Editing a nanobody against UPF0235 protein DCP37_16315

The target, DCP37_16315 from Chloroflexota: MAELQVRVTPRAKRNAIELDDDGRIRVRVTAVPERGKANAAVVALIAKTLGLSKRSIAVVRGHTSRDKLIAVDGMDRDEVLERLIG

The starting nanobody: EVQLVESGGGLVQPGGSLRLSCAASGFTLSKHPMSWVRQAPGKGLEWIGRIFLSGRTDYNPSLKSLVTISRDNSKNTLYLQMNSLRAEDTATYYCARILGIIADGRIAFDIWGQGTTVTVSS

Structure prediction before any mutation:
Amino acid sequence: MAELQVRVTPRAKRNAIELDDDGRIRVRVTAVPERGKANAAVVALIAKTLGLSKRSIAVVRGHTSRDKLIAVDGMDRDEVLERLIG
Amino acid sequence: EVQLVESGGGLVQPGGSLRLSCAASGFTLSKHPMSWVRQAPGKGLEWIGRIFLSGRTDYNPSLKSLVTISRDNSKNTLYLQMNSLRAEDTATYYCARILGIIADGRIAFDIWGQGTTVTVSS
């Protein structure tokens, strides 16, 4: 199981997974931050990008924070990073 | 200020070898996947390859036998080793910082160097 620290930007103009200058992963979602909608969009975007089921992706910390810890089941960390950011 | 500066270009004979350098400043090179790209005179950009966060490398299949990408984290510098050079390898060589993967799977670059020119001629 791989874990990823991400910074989420809700209400973005487009969905994207990018690096900031510090090498931290930023996940942009168009979804609003309310009622878990941003969390669901983050999970969906990561799952789609990795080619995994949404059930393989979970927010494990930071459910109400823009700083989140994401768990990925079924893929090792190096492969996850390669697919998400290159 | 975030910057990439390539160096090491020059004139080399066919069959020769050359190592290009890409010095990064304003960010830690090893925290970003990085790429080399070249542009031959009058042609479009050609992707050479990339180095992942892990240090694993991935290359354009047509160039794979001729190039090696490496980095030295203590010097914050990316390298491109080129061997068995041919006239068709004459180009401006750029390093670029990978921003990430956009939603359709394409690689996005956010920082480019100015390039260093390699001329392969007898």
């Amino acid at each position: 199981m791989a874990e990823l620290q991400v910074r989420v930007t809700p209400r973005a103009k487009r969905n994207a997974i990018e690096l900031d200058d510090d090498g931290r992963i930023r996940v942009r979602v168009t979804a609003v931050p309310e009622r878990g909608k941003a969390n669901a969009a983050v999970v969906a975007l990561i799952a789609k990008t990795l080619g995994l089921s949404k059930r393989s992706i979970a927010v494990v910390r930071g459910h109400t924070s823009r700083d989140k810890l994401i768990a990925v089941d079924g893929m090792d960390r190096d492969e996850v990073l390669e697919r998400l950011i290159g | 200020e975030v910057q990439l500066v390539e160096s090491g270009g020059g004139l080399v004979q066919p069959g020769g070898s050359l190592r290009l350098s890409c010095a990064a400043s304003g960010f830690t090179l090893s925290k970003h996947p990085m790429s080399w790209v070249r542009q031959a005179p009058g042609k479009g950009l050609e992707w050479i390859g990339r180095i992942f966060l892990s240090g694993r490398t991935d290359y354009n299949p047509s160039l794979k036998s001729l190039v090696t990408i490496s980095r030295d984290n203590s010097k914050n510098t990316l390298y491109l080793q080129m061997n068995s050079l041919r006239a068709e390898d004459t180009a401006t060589y750029y390093c670029a910082r990978i921003l990430g993967i956009i939603a359709d799977g394409r690689i996005a670059f956010d920082i480019w160097g100015q390039g260093t020119t390699v001329t392969v001629s007898s």

The site spans the target's strand and loop residues 15–23 and its final helix, ending at G86. At the strand, binder L99 pairs with the backbone of target L19. Binder R97 and R56 form salt bridges with target D21 and E82, respectively.

All structures and outcomes here are computed; none comes from a binding experiment. Numbering is sequential along each chain, not by antibody convention. Each variant is made from and compared with the parent sequence, the best design so far, and its edits are kept only if it replaces that parent.

1. What does F52Y/A103G do? Binder F52 rests against target E82 and G86, while binder A103 has no lasting contact. Prediction: The pair is advantageous and gives the new parent sequence. Y52 keeps the same partners, and the backbones of binder G103 and I101 gain hydrogen bonds to target N15 and I17. Glycine's flexibility may let CDR3 align with the strand, though neither edit is tested alone.

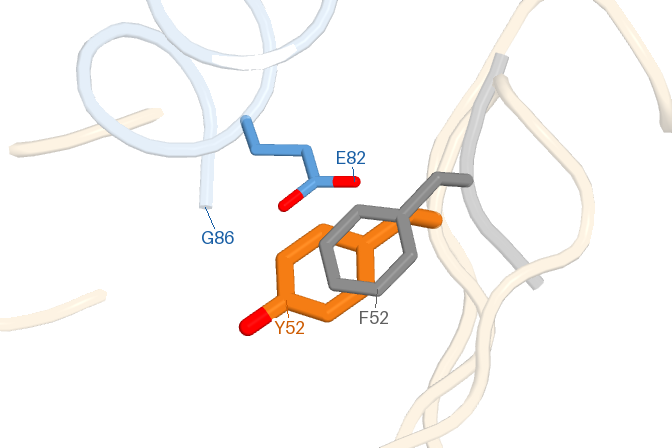
F52Y, with the old side chain gray, the new one orange, and target E82 and G86 blue. Here and below, any dashes link polar atoms that lie close in one sampled model; some don't hold up in repeat predictions, and the text doesn't count them.

2. How does Y52H/G100P fare? Binder Y52 lies against target E82 and G86, and G100 grazes target I17, E18 and I85. Prediction: It strongly destabilizes the complex, leaving no reliable binding pose. Proline may restrict the backbone where CDR3 pairs with the strand.

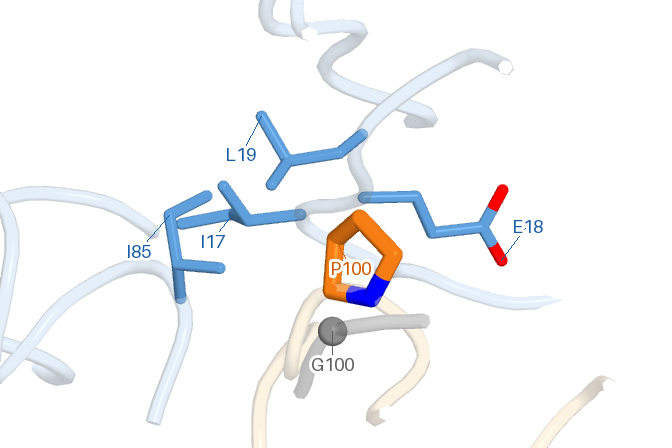
G100P laid onto the parent's pose, beside target I17, E18, L19 and I85.

3. What follows from S54N/G100K/I101L/I102Y? Binder S54 hydrogen-bonds to target E82, I101 contacts target I17, L84 and I85, and its two neighbours brush the strand. Prediction: The set is very damaging, and the nanobody cannot be placed with confidence. Larger residues at 100 and 102 might crowd the strand.

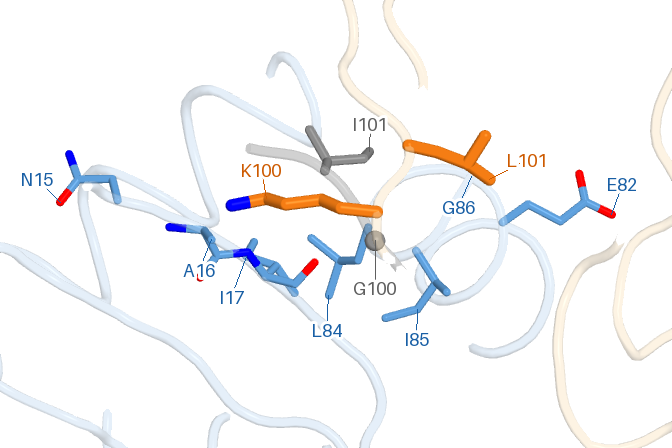
I101L/G100K laid onto the parent's pose, near target I17, L84 and I85.

4. What about K31G/P33V/R56T/G103A? Binder K31 skims target L19, D22 and G23, and P33 sits on target I85 and G86. R56 pairs with target E82, and G103 bonds to target N15. Prediction: The complex is greatly destabilized, with no clear pose. Threonine cannot preserve the salt bridge, one plausible cause among several.

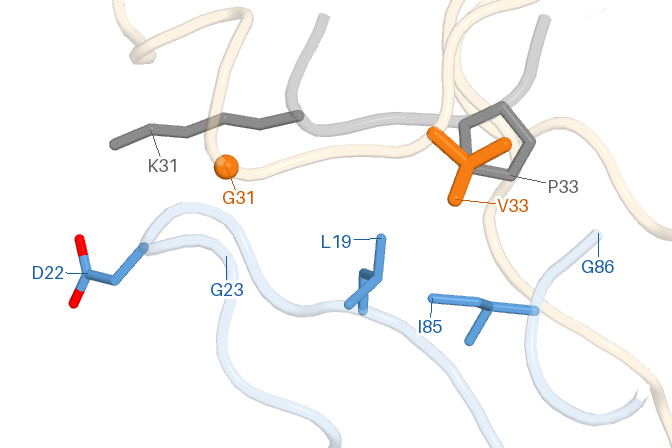
P33V/K31G with target L19, D22, G23, I85 and G86.

5. How does K31L/Y52H/R97N/I102Y compare? Binder K31 and I102 make only glancing contacts, Y52 meets target E82 and G86, and R97 pairs with target D21. Prediction: These edits are highly damaging. No dependable pose emerges, perhaps partly because target D21 loses its positive partner while acidic binder D110 remains.

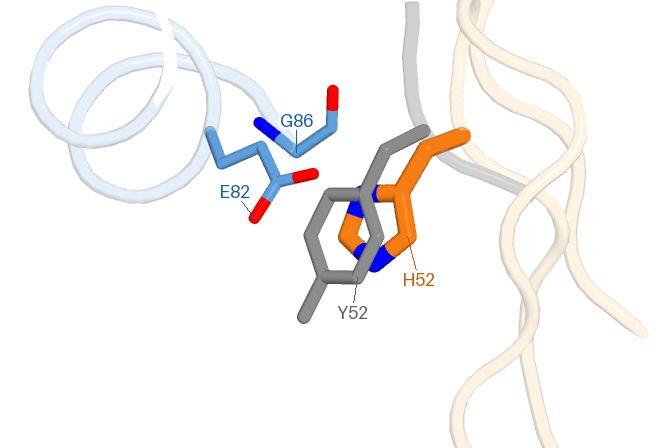
Y52H with target E82 and G86.

6. What happens with R56Y/G100L/I101N/I102L? Binder R56 bridges to target E82, and I101, between two lightly engaged neighbours, contacts target I17, L84 and I85. Prediction: They severely destabilize the complex, and its arrangement becomes uncertain. Losing a charge pair and shortening the side chain that reaches the helix could both contribute.

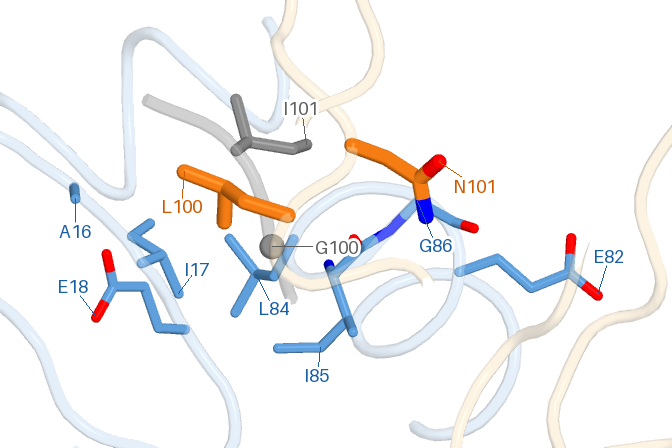
I101N/G100L laid onto the parent's pose, near target I17, E18, L84 and I85.

7. What is the effect of R50I/I101M? Binder R50 touches target G86, and the I101 side chain lies on target L84 and I85. Prediction: The variant is damaging. I50 has no persistent contact, while M101 keeps target I17 and L84 but loses I85. Thinner packing around the helix end is a likely reason.

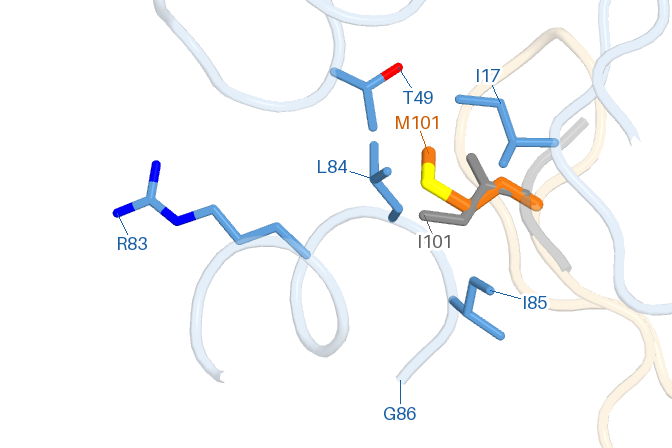
I101M with target I17, T49 and R83 through G86.

8. Where does G103L/I107V lead? Binder G103 bonds to the backbone of target N15, and I107 just reaches target G86. Prediction: It destabilizes the complex. Neither new residue holds a contact, and binder I101 loses its bond to target I17. Both backbone bonds are also absent with the original A103, suggesting that this pairing prefers glycine.

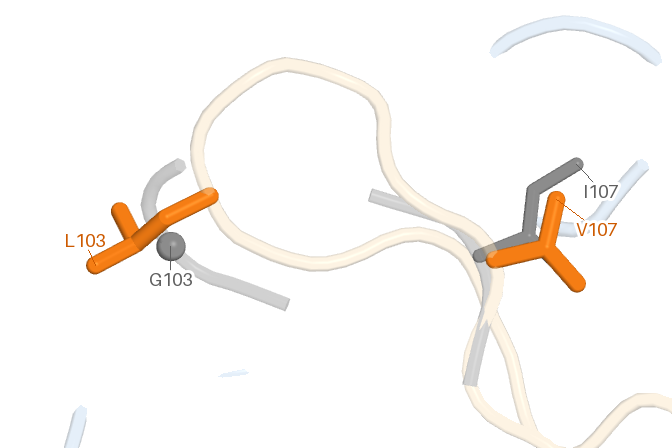
G103L/I107V with the parent laid onto the new pose and no target residue near enough to draw.

9. What does L99Y/G100S bring? Binder L99 rests on target E18 and pairs with target L19, while G100 lightly meets the strand and helix. Prediction: The change is very damaging, and the pose is unresolved. Added bulk at either position may keep the two backbones apart.

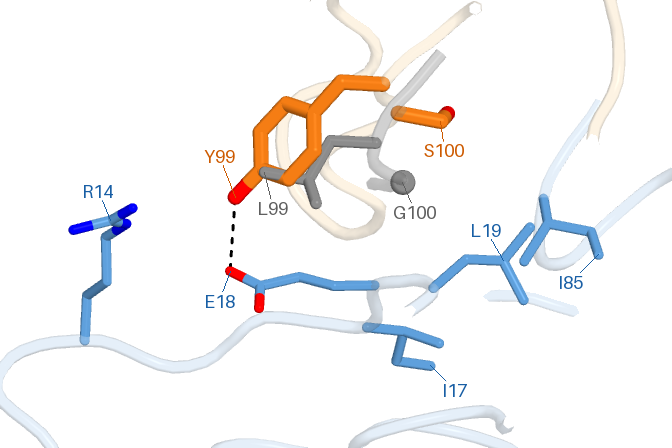
G100S/L99Y with target R14, I17, E18, L19 and I85.

10. How does the complex respond to K31R/H32N? Binder K31 is only loosely engaged, while H32 lies against target D21 and hydrogen-bonds to its backbone. Prediction: It is strongly destabilized, with no trustworthy pose. Since K31R preserves charge, loss of the histidine ring seems the likelier cause, but it is not isolated.

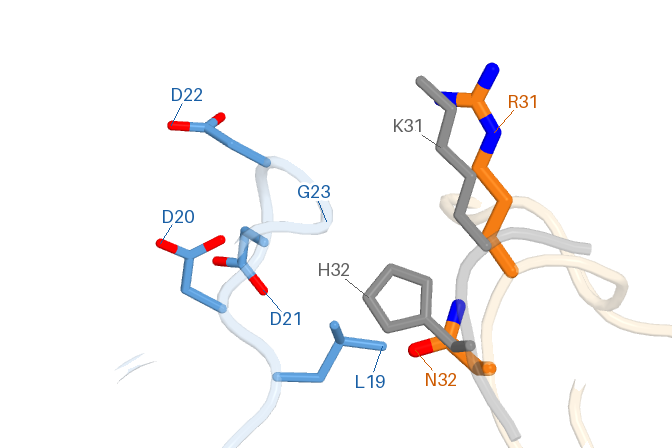
H32N/K31R with target L19 through G23.

11. What comes of F27H/K31N/R97H/L99K? Binder F27 and K31 skim the region around target D21, R97 forms a salt bridge with it, and L99 contacts target E18 and L19. Prediction: The combination is severely damaging. Placement is uncertain, as in variant 5, which also replaces R97, so that salt bridge may matter.

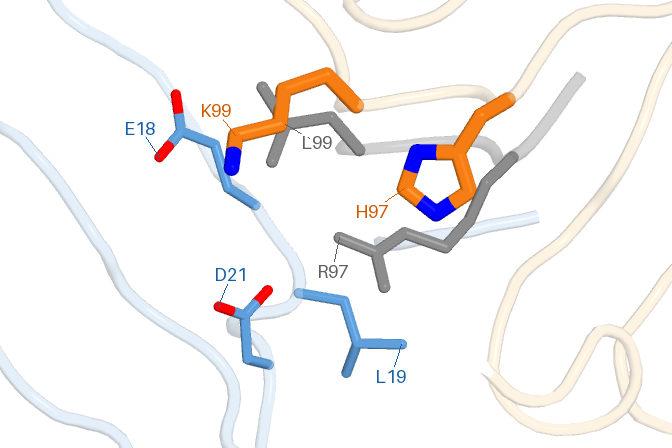
L99K/R97H with target E18, L19 and D21.

12. What results from I98P/L99R? Binder I98 grazes target I85 and G86, and L99 contacts target E18 and L19. Prediction: The pair greatly destabilizes the complex. Yet R99 keeps those contacts and adds a salt bridge to target E18, P98 still grazes target I85, and binder L53 gains packing there. The contacts do not explain the result; proline may strain the loop.

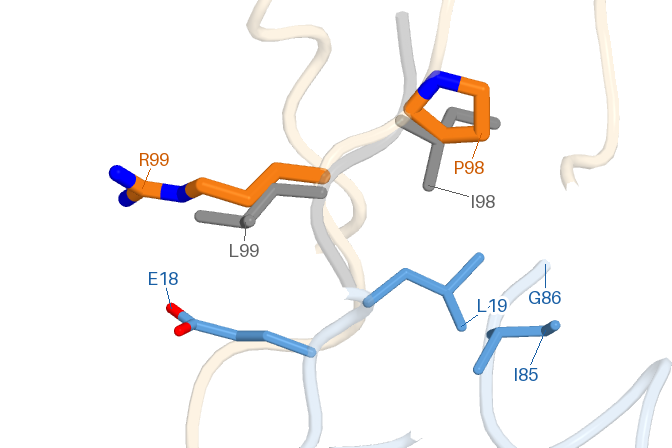
L99R/I98P with target E18, L19, I85 and G86.

13. How does K31L/T57P/I101R/I102T fare? Binder K31 and I102 touch lightly, T57 has no lasting contact, and I101 meets target I17, L84 and I85. Prediction: The set is highly advantageous, and all four edits enter the parent sequence. R101 keeps target I17 and L84, loses I85, and both packs against target R83 and hydrogen-bonds to its backbone. Binder L53 and I98 gain packing on target L81 and I85, respectively, while the other edited residues make little or no contact. Arginine's length and charge may suit the exposed carbonyls at a helix end, though no single edit can take the credit.

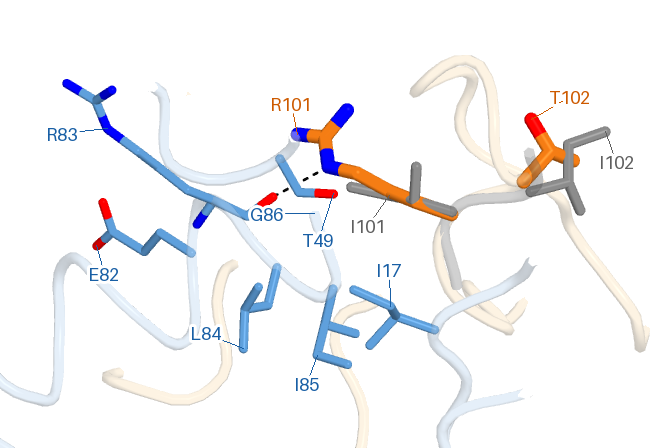
I101R/I102T with target I17, T49 and E82 through G86.

14. What about L31N/P33Y/G100M/I107V? Binder L31 and G100 make faint contacts, P33 sits on target I85 and G86, and I107 now rests on target G86. Prediction: The variant is very damaging and has no reliable pose. Tyrosine and methionine may be too large for the spaces available.

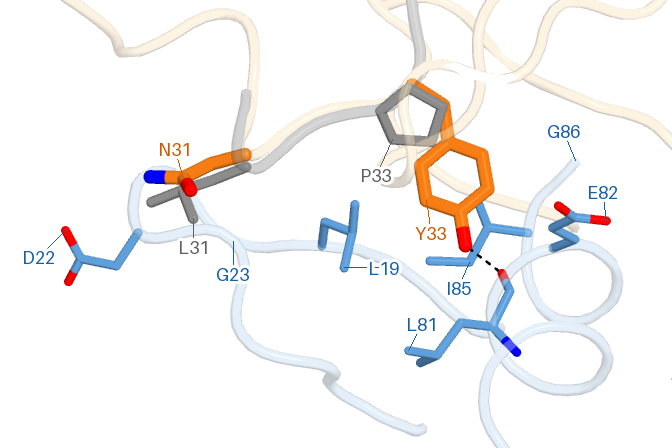
P33Y/L31N with target L19, D22, G23, I85 and G86.

15. What does Y52M/I107L change? Both binder residues lie against target G86, and Y52 also meets target E82. Prediction: It strongly destabilizes the complex. M52 retains only target E82, and L107 merely brushes target I85 and G86. Shape, beyond hydrophobicity alone, seems to matter here.

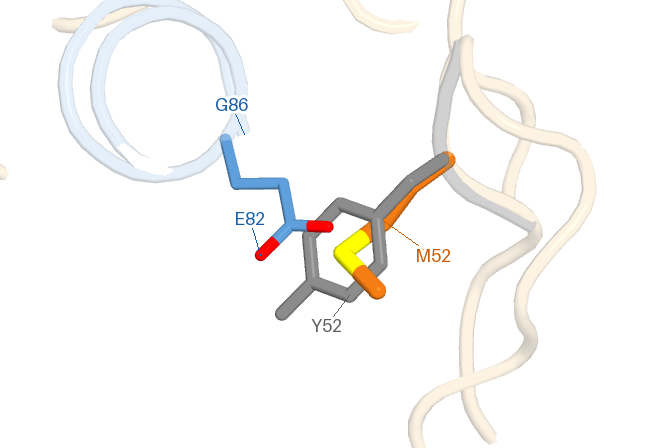
Y52M with target E82 and G86.

16. What happens with G100H/T102L? Binder G100 skims target I17, E18 and I85, and T102 skims target N15 and A16. Prediction: The edits are highly damaging. H100 packs against target E18, but L102 holds no contact. Binder R101 loses its bond to target I17, and binder R50 and I98 lose their packing on target G86 and I85. A side chain at 100 may push the loop away.

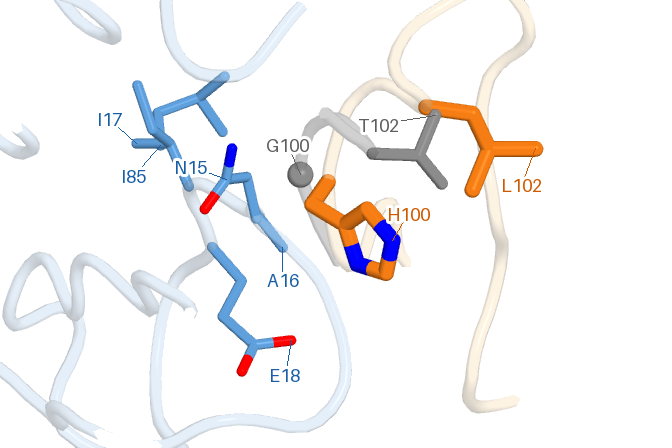
G100H/T102L with target N15 through E18 and I85.

The best design is variant 13, carrying K31L/F52Y/T57P/I101R/I102T/A103G. Together these edits are predicted to stabilize the complex greatly relative to the start, and the interface is modelled with confidence.

Its sequence: EVQLVESGGGLVQPGGSLRLSCAASGFTLSLHPMSWVRQAPGKGLEWIGRIYLSGRPDYNPSLKSLVTISRDNSKNTLYLQMNSLRAEDTATYYCARILGRTGDGRIAFDIWGQGTTVTVSS

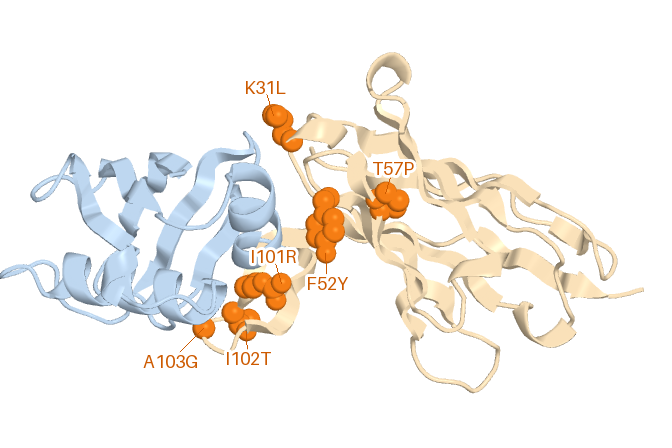
The final complex, with the target pale blue, the binder pale orange, and side chains changed from the start as orange spheres.

The predictions favor a CDR3 whose backbone follows the target strand, with binder L99, R101 and G103 bonding to target L19, I17 and N15. They favor glycine at binder positions 100 and 103, and a long hydrogen-bond donor such as arginine at 101. Target D21 appears to want binder H32 and positive R97, while target E82 appears to want positive R56 and aromatic Y52. Binder P33, R50, L53, I98 and I107 supply close packing around the helix end.

They disfavor bulk or proline at 100, removal of the salt-bridging arginines, and looser packing at target G86. Every variant combines edits, so these preferences for individual positions remain inferences.